# Mutations in a minibinder directed at a YceI-like protein

The target was a lipid/polyisoprenoid-binding YceI-like domain-containing protein from Flavobacteriia.

Target sequence: MKHTLLALAAVASLVACGPETVDATEAQDGSEGGIALVVDVTTSSLEWYGHKPFVENYGHAGTLAIIEGMVGVENGALVSGNFALDMNSIVCTDEALPQEKKDYLVGHLKSADFFAVDSFAVATFEITGVEAQEGENNALVSGNLTLRGVTNNIQFPANVTATDSTLVLTAPQFNIDRKLWEVMYASSSIVDLAKDKLIADDLGITLTINAKL

Starting binder sequence: SDEELRAELKALRREKLAQIRALGRQRIPSSLSPEQRKKESERIVREFRKVVREYKTIAIALSRLELEMKRRARQ

Here is the predicted structure of the unmutated complex.
Amino acid sequence: MKHTLLALAAVASLVACGPETVDATEAQDGSEGGIALVVDVTTSSLEWYGHKPFVENYGHAGTLAIIEGMVGVENGALVSGNFALDMNSIVCTDEALPQEKKDYLVGHLKSADFFAVDSFAVATFEITGVEAQEGENNALVSGNLTLRGVTNNIQFPANVTATDSTLVLTAPQFNIDRKLWEVMYASSSIVDLAKDKLIADDLGITLTINAKL
Amino acid sequence: SDEELRAELKALRREKLAQIRALGRQRIPSSLSPEQRKKESERIVREFRKVVREYKTIAIALSRLELEMKRRARQ
């Protein structure tokens, strides 16, 4: 491979820019400690992304509100955290979609086919560990994600800048396999539907977290 | 003592985290009417906010206690 690297660096860069699907493992004990900082829910965000794998460049994006959150910081590093998400707050942010289509999409995402929000009104994330790493994304964040009543541990890269009084975390888009949270509708790996009806198993998540004393 | 208070705060924090986890896994019965399920969803979100606020209060108190204990240990 490095084979076309110099001559086709832009192409290799484009391939390398694709979001990765993180592994999901058994829940772990939550990490503890650090100076407690409160998540500022007004400057923090979670963006979601879903797409059809066999329809070129067809996907939808939106947001989900963080209800409350807390992180622990120690010696300039993130060490612990707990976040709660309001599943009733799902919004589609596609500017090109008519409101009627946004409403239909959001209604479907809230239905039993997807997140079953009438049955599971909240989602949570509990940090279980943070590992330092090289590069712009200087942290690997591990935590228990509870979604649709199912808990799995995930690990994703993030850029973390922290002091004893502030934290900024940004995670570029990573993917989860929604099937592991029992979100099975139109799964390309489970059902035999026409290709343009399938929905990718990958559910994209992009995070920005701001916290302070 | 400081050690006893720290242990009590840690126990309270664990209790609130357990409540948070249980609320995150709570299923609203499909046997309820749509109106009842909406009301129950709103109750769960309200209860969740309450428990998280309690957790935050405990976590802040514990953080301050541990800083004070470290300060005293350096004397």

All structures were predicted, and every verdict on binding was computed from those models rather than measured.

## The first helix and the outer end of the second

Trial 1 introduced R13I, R25F and A59I into the binder. In its first helix, Arg13 had formed a salt bridge with target Glu32 and Arg25 a hydrogen bond with target Thr151; in its second, Ala59 had grazed target Ala36. The variant underperformed the starting design in silico and could not be placed reliably. Losing the polar pairings may have mattered, but no single mutation could be blamed.

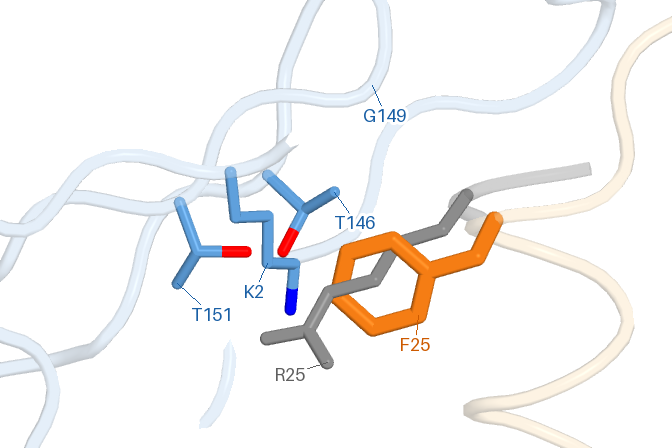
R25F near target Thr146, Gly149 and Thr151, with the old side chain gray, the new one orange and target residues blue. Dashes in these pictures mark polar contacts in a single prediction; the text follows the consensus of the predictions, so the two can differ.

Trial 2 made L67A, shortening a leucine that rested against target Ile35 late in the second helix. The variant was level with the starting design, which remained the current lead. Ala67 had no lasting contact, while binder Arg14 gained a salt bridge to target Glu32. The leucine's packing appeared dispensable.

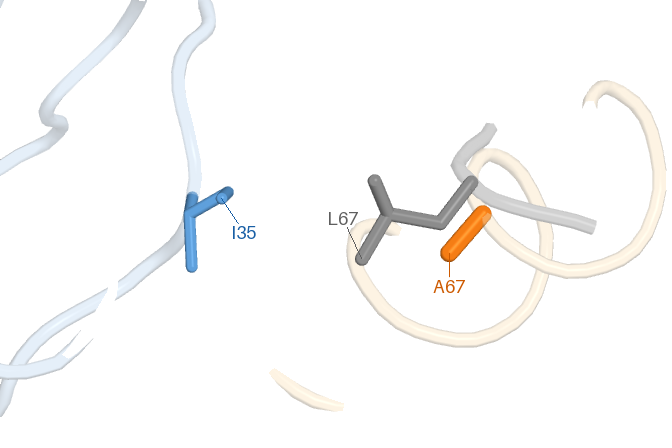
L67A beside target Ile35.

Trial 3 combined R25V, R49M and I60A. Arg25 had bonded to target Thr151, Arg49 had lain against target Ile67, and Ile60 had brushed target Ala36, Val38 and Met70. This set underperformed the current lead in silico, leaving the binding geometry uncertain. As in trial 1, position 25 lost a hydrogen-bond donor, a possible shared cause.

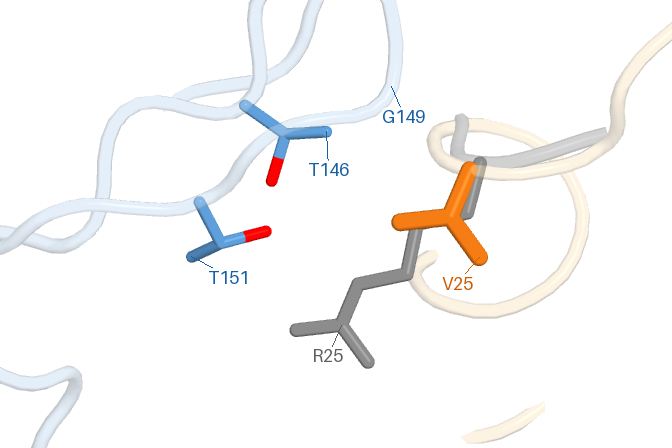
R25V with target Thr146, Gly149 and Thr151.

## The central face and the connecting loop

Trial 4 tested V45F alone, at a second-helix valine lightly touching target Asp86, Asn88, Ala121 and Val122. In silico it underperformed by a wide margin, and no dependable arrangement emerged. The site probably lacked room for an aromatic ring: light contact need not mean spare space.

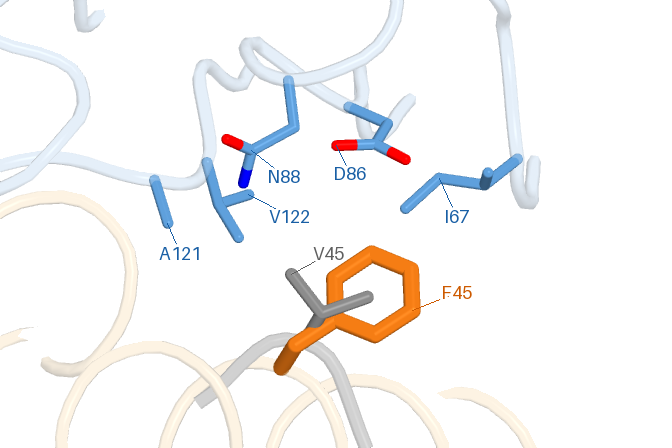
V45F among target Ile67, Asp86, Asn88, Ala121 and Val122.

Trial 5 brought together G24L, S41L and F48I. Gly24 had skimmed target Val122, Thr124, Thr146 and Gly149, Ser41 had hydrogen-bonded to target Asn88, and Phe48 had covered target Ala84, Val122 and Thr124. The result greatly underperformed the current lead in silico, with no trustworthy placement. Crowding at the former glycine or loss of the serine hydroxyl could have contributed.

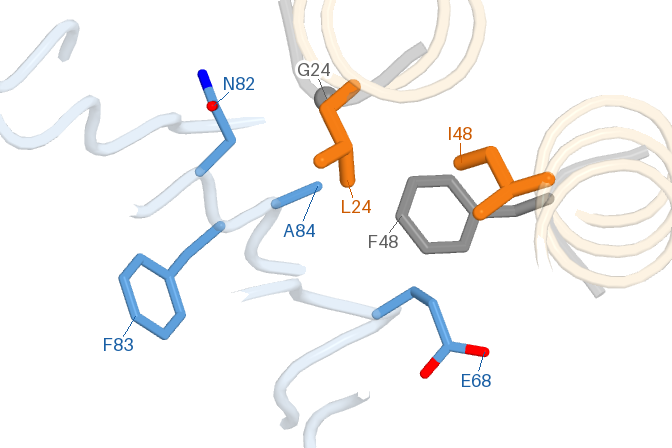
G24L and F48I near target Glu68, Asn82, Phe83 and Ala84, with the old binder overlaid on the new pose.

Trial 6 comprised Q26I, I44L and F48D. Loop residue Gln26 had grazed target Ser119 and Phe120, while Ile44 had just reached target Val122, part of the patch beneath binder Phe48. The variant severely underperformed in silico, and its position was unresolved. Burying a carboxylate against that uncharged patch was a plausible cost, though it was not tested alone.

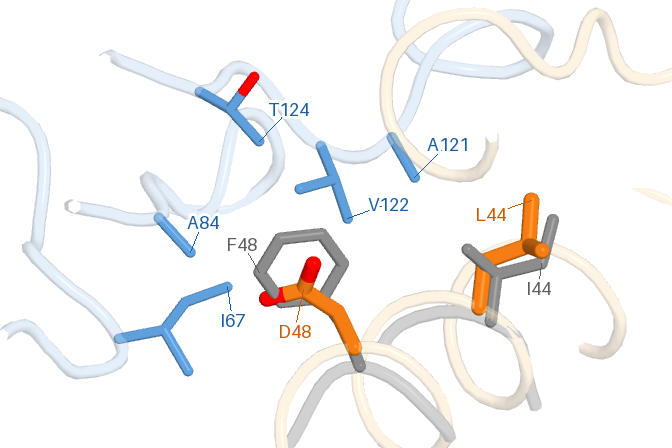
F48D and I44L with target Ile67, Ala84, Ala121, Val122 and Thr124.

In trial 7, R27W replaced a loop arginine lying against target Phe120. It underperformed the current lead in silico. Trp27 still met that ring, but binder Lys56 lost its packing with target Met70. The bulky indole may have shifted the binder enough to disturb a distant contact.

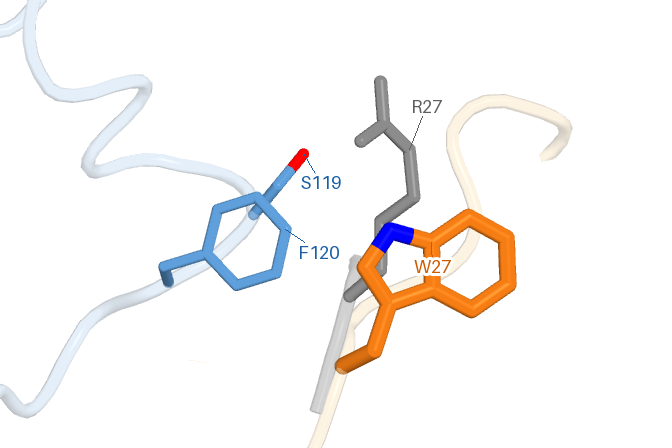
R27W beside target Ser119 and Phe120.

Trial 8 applied R21I, R27V and R53A. Arg21 had formed a salt bridge with target Glu126, Arg27 had leaned on target Phe120, and Arg53 had brushed target Glu68. The combination underperformed heavily in silico and yielded no reliable complex. Removing so much positive charge beside an acidic surface may have been responsible.

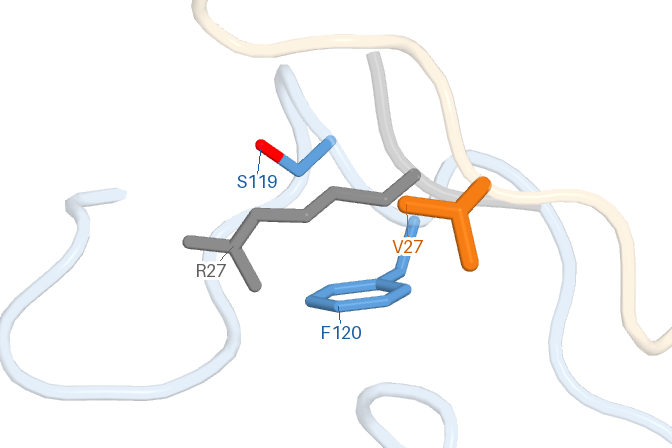
R27V with target Ser119 and Phe120.

## The strands around target Glu126 and Met70

Trial 9 made L17K in the first helix, where leucine had only marginal contact with target Asn82 and Glu126. The mutant outperformed the starting design in silico and became the current lead. Lys17 formed a salt bridge with target Glu126 and a hydrogen bond to the backbone of target Ser31. Its flexible chain and charged amine apparently suited polar groups that leucine could not satisfy.

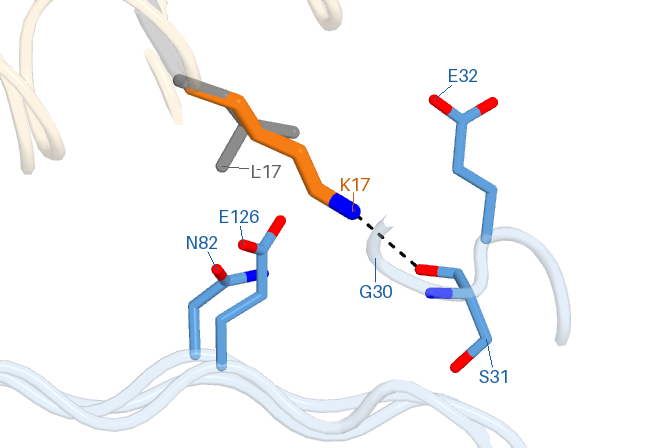
L17K among target Ser31, Glu32, Asn82 and Glu126.

Trial 10 added R27T, V52R and S63V to that design. Arg27 had contacted target Phe120 and Val52 target Glu68; Ser63 had sat against target Ile35 and Ala36, bonding to the latter's backbone. The variant underperformed sharply in silico, and its placement was doubtful. Excess bulk at position 52 was one candidate explanation, alongside the altered loop and the missing hydroxyl at 63.

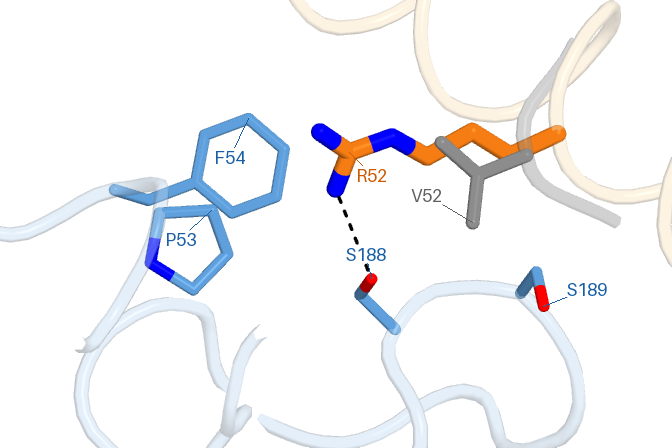
V52R near target Pro53, Phe54, Ser188 and Ser189, with the old binder overlaid on the new pose.

Trial 11 examined K56Q, at a second-helix lysine that lay across target Val38 and Met70 and paired with target Glu68. It roughly matched the current lead in silico and was not kept. Gln56 still touched target Met70 and bonded to the backbone of target Gly69, while binder Lys17 gained a hydrogen bond to target Asn82. These bonds may have offset the salt bridge, or the bridge contributed little.

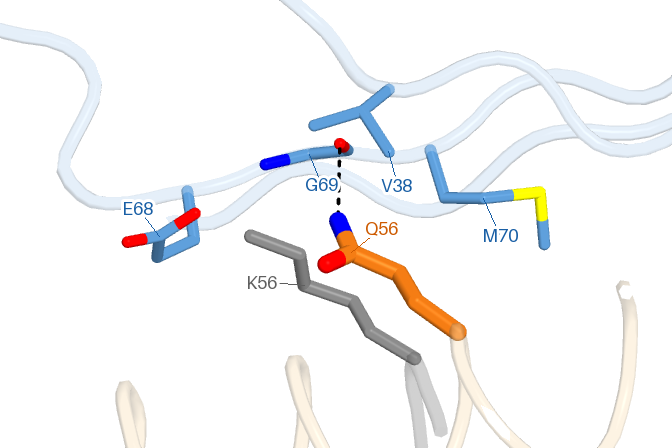
K56Q with target Val38, Glu68, Gly69 and Met70.

With L67F, trial 12 enlarged the leucine adjoining target Ile35. Computed performance was essentially unchanged, so leucine stayed. Phe67 found no steady partner. Together with L67A, this suggested that the position added little to predicted binding.

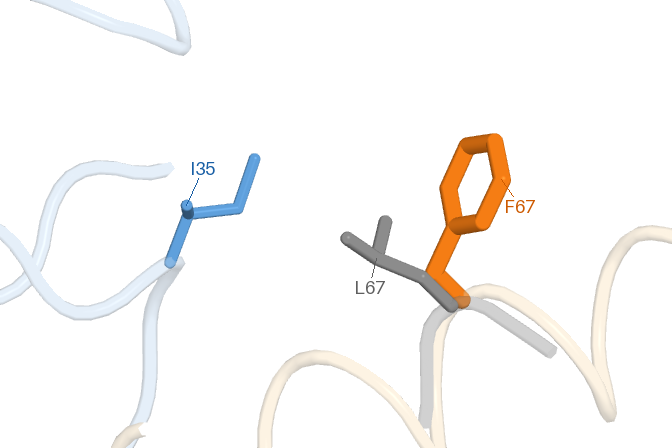
L67F beside target Ile35.

Trial 13 combined Q26A, F48A and Y55L. Gln26 had skimmed target Ser119 and Phe120, Phe48 had covered target Ala84, Val122 and Thr124, and Tyr55 had packed against target Met70 and Asn82, hydrogen-bonding to the latter. The variant far outperformed the current lead in silico and replaced it.

Ala26 remained peripheral, Ala48 only grazed target Ile67, Ala84 and Val122, and Leu55 kept the tyrosine's packing partners without its hydrogen bond. Binder Lys17 now packed against and bonded to target Asn82, binder Ile20 settled on target Thr124, and binder Leu67 left target Ile35. Removing aromatic bulk probably let the helices seat better on the target's strands, although the mutations were not separated. The earlier setbacks involving F48I and F48D were thus unlikely to reflect a need for the ring.

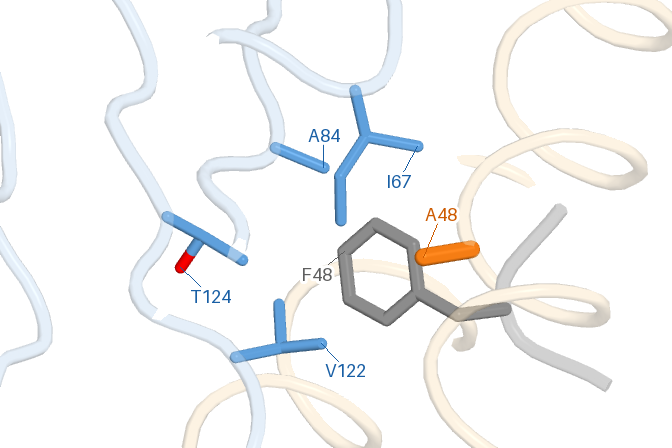
F48A facing target Ile67, Ala84, Val122 and Thr124.

## The loop edge and the middle of the second helix

Trial 14 introduced R21L, I28S and K56L. Arg21 had paired with target Glu126, and Ile28 had rested on target Asp118 and Ser119, with a backbone-to-backbone hydrogen bond to the latter. Lys56 still lay on target Val38 and Met70, now without its salt bridge. The variant was on a par with the current lead in silico and was not adopted.

Leu21 made only faint contacts, Ser28 preserved the backbone bond, and Leu56 spread over target Ala36, Val38 and Met70. Binder Lys17 lost its packing with target Asn82. Extra hydrophobic contact at 56 may have balanced the losses.

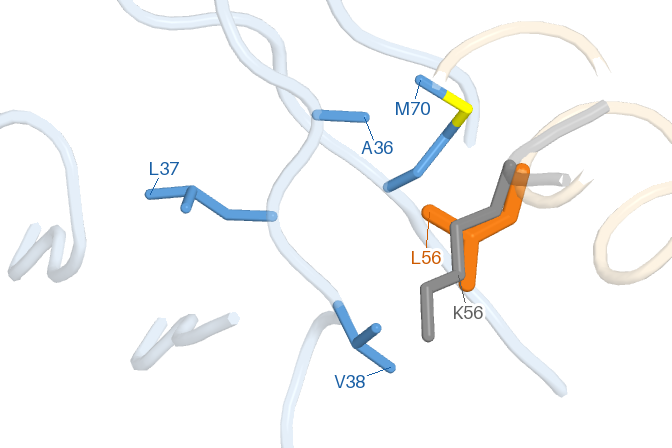
K56L with target Ala36, Leu37, Val38 and Met70.

In trial 15, R53K exchanged an arginine that by now packed against target Glu68 and formed a salt bridge with it. No clear difference emerged in silico, and the current lead stood. Lys53 reproduced those interactions, suggesting that either long, positive side chain served.

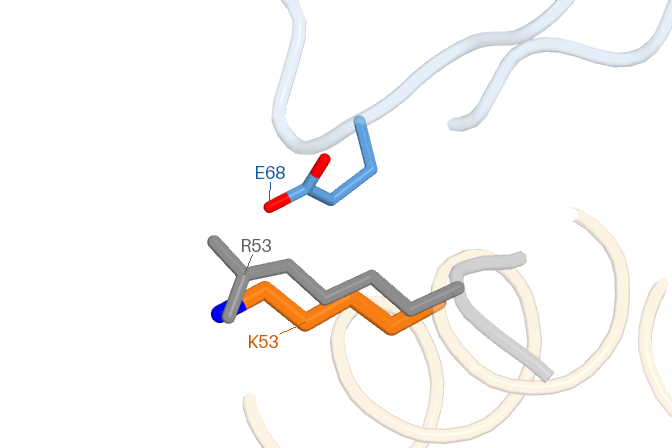
R53K beside target Glu68.

Trial 16 tested I28N, at the loop isoleucine adjoining target Asp118 and Ser119. The mutant performed comparably in silico and was not carried forward. Asn28 retained the backbone bond to target Ser119 and bonded to the backbone of target Asp118, while binder Ser41 lost its bond to target Asn88. As with serine, the tolerance probably reflected an interaction made by the main chain.

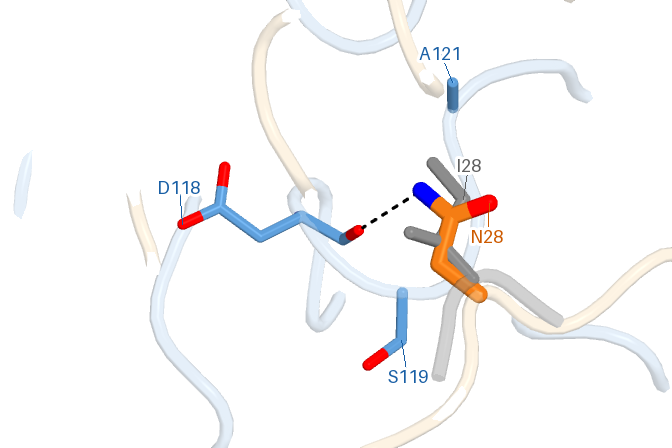
I28N with target Asp118, Ser119 and Ala121.

Trial 17 made R49Y, L55S and A59L along the second helix. Arg49 had contacted target Ile67, Leu55 target Met70 and Asn82, and Ala59 target Met70. In silico, the set substantially underperformed the current lead. Tyr49 reached target Ile67 and Glu68, and Leu59 target Ala36 and Met70, but Ser55 held no stable contact and binder Arg13 stopped packing against target Glu32. Losing the nonpolar cover at 55 was a likely cost, though the larger neighbours might also have displaced the helix.

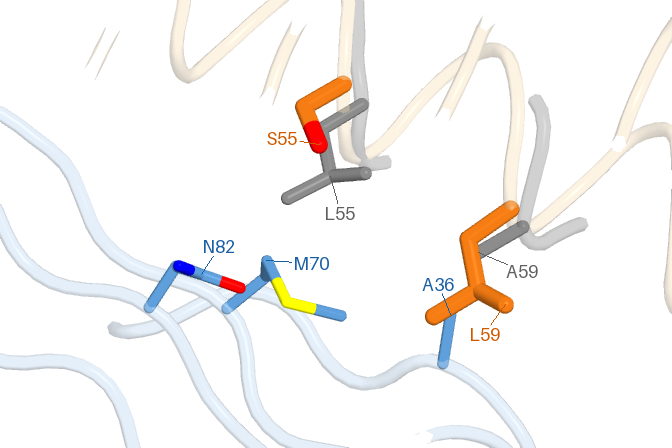
A59L and L55S near target Ala36, Met70 and Asn82.

Trial 18 joined A26R, V45L and V52R. Ala26 had brushed target Ser119 and Phe120, Val45 had sat on target Ile67 and Asp86, and Val52 on target Glu68 and Gly69. This variant underperformed the current lead in silico by a large margin.

Arg26 stayed peripheral, Leu45 traded target Ile67 for Ala121 and Val122, and Arg52 packed broadly, bonding to the backbones of target Glu68 and Asn82. However, binder Lys17 lost its bond to target Asn82, and binder Ile44 left target Ala121 and Val122. The larger side chains may have gained local contacts at the expense of overall fit.

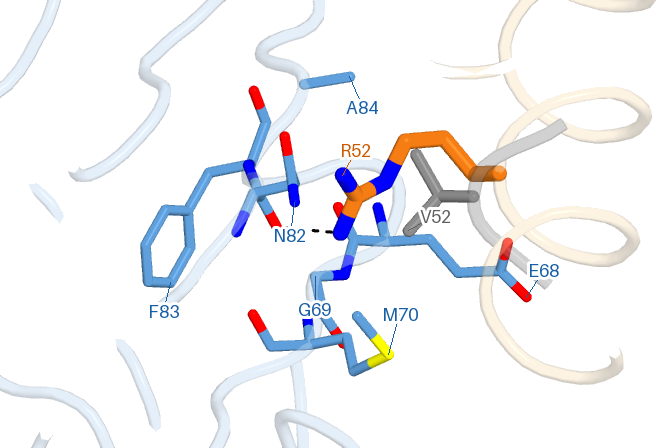
V52R among target Glu68, Gly69, Met70, Asn82, Phe83 and Ala84.

## The interface as a whole

The best design came from trial 13 and carried L17K, Q26A, F48A and Y55L. It far outperformed the starting design in silico, and its interface was predicted with confidence.

Final binder sequence: SDEELRAELKALRREKKAQIRALGRARIPSSLSPEQRKKESERIVREARKVVRELKTIAIALSRLELEMKRRARQ

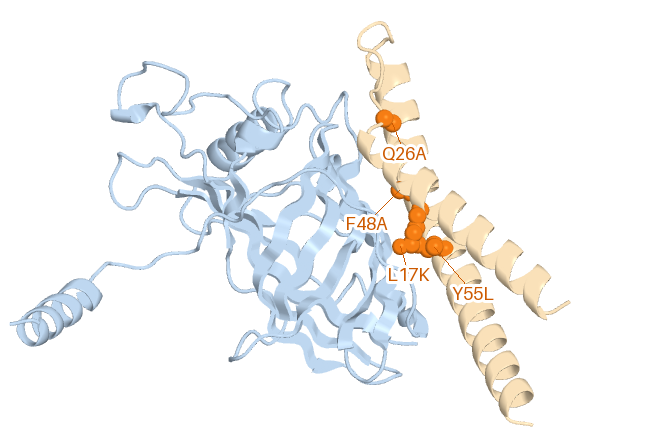
The final complex, with the target pale blue, the binder pale orange and side chains differing from the start shown as orange spheres.

The predictions favored compact, nonpolar binder side chains over the target's strands: Val45, Ala48, Val52, Leu55 and Ala59, supported by Ile20 and Ile44. Around this face they favored polar partners, most clearly Lys17 opposite target Glu126, the only improvement traced to a single mutation. The best design also retained Arg13 against target Glu32, Arg25 against target Thr151 and Arg27 against target Phe120. Binder positions 28, 56 and 67 tolerated varied side chains, and 53 accepted lysine or arginine opposite target Glu68.

The predictions disfavored phenylalanine at binder position 45 and tryptophan at 27. Less certainly, because these came with other mutations, they argued against bulk at 24, 52 or 59, aspartate at 48, serine at 55 and nonpolar replacements at 25. Overall, modelled binding appeared to benefit more from a close-fitting helical face with well-placed positive charges than from larger side chains.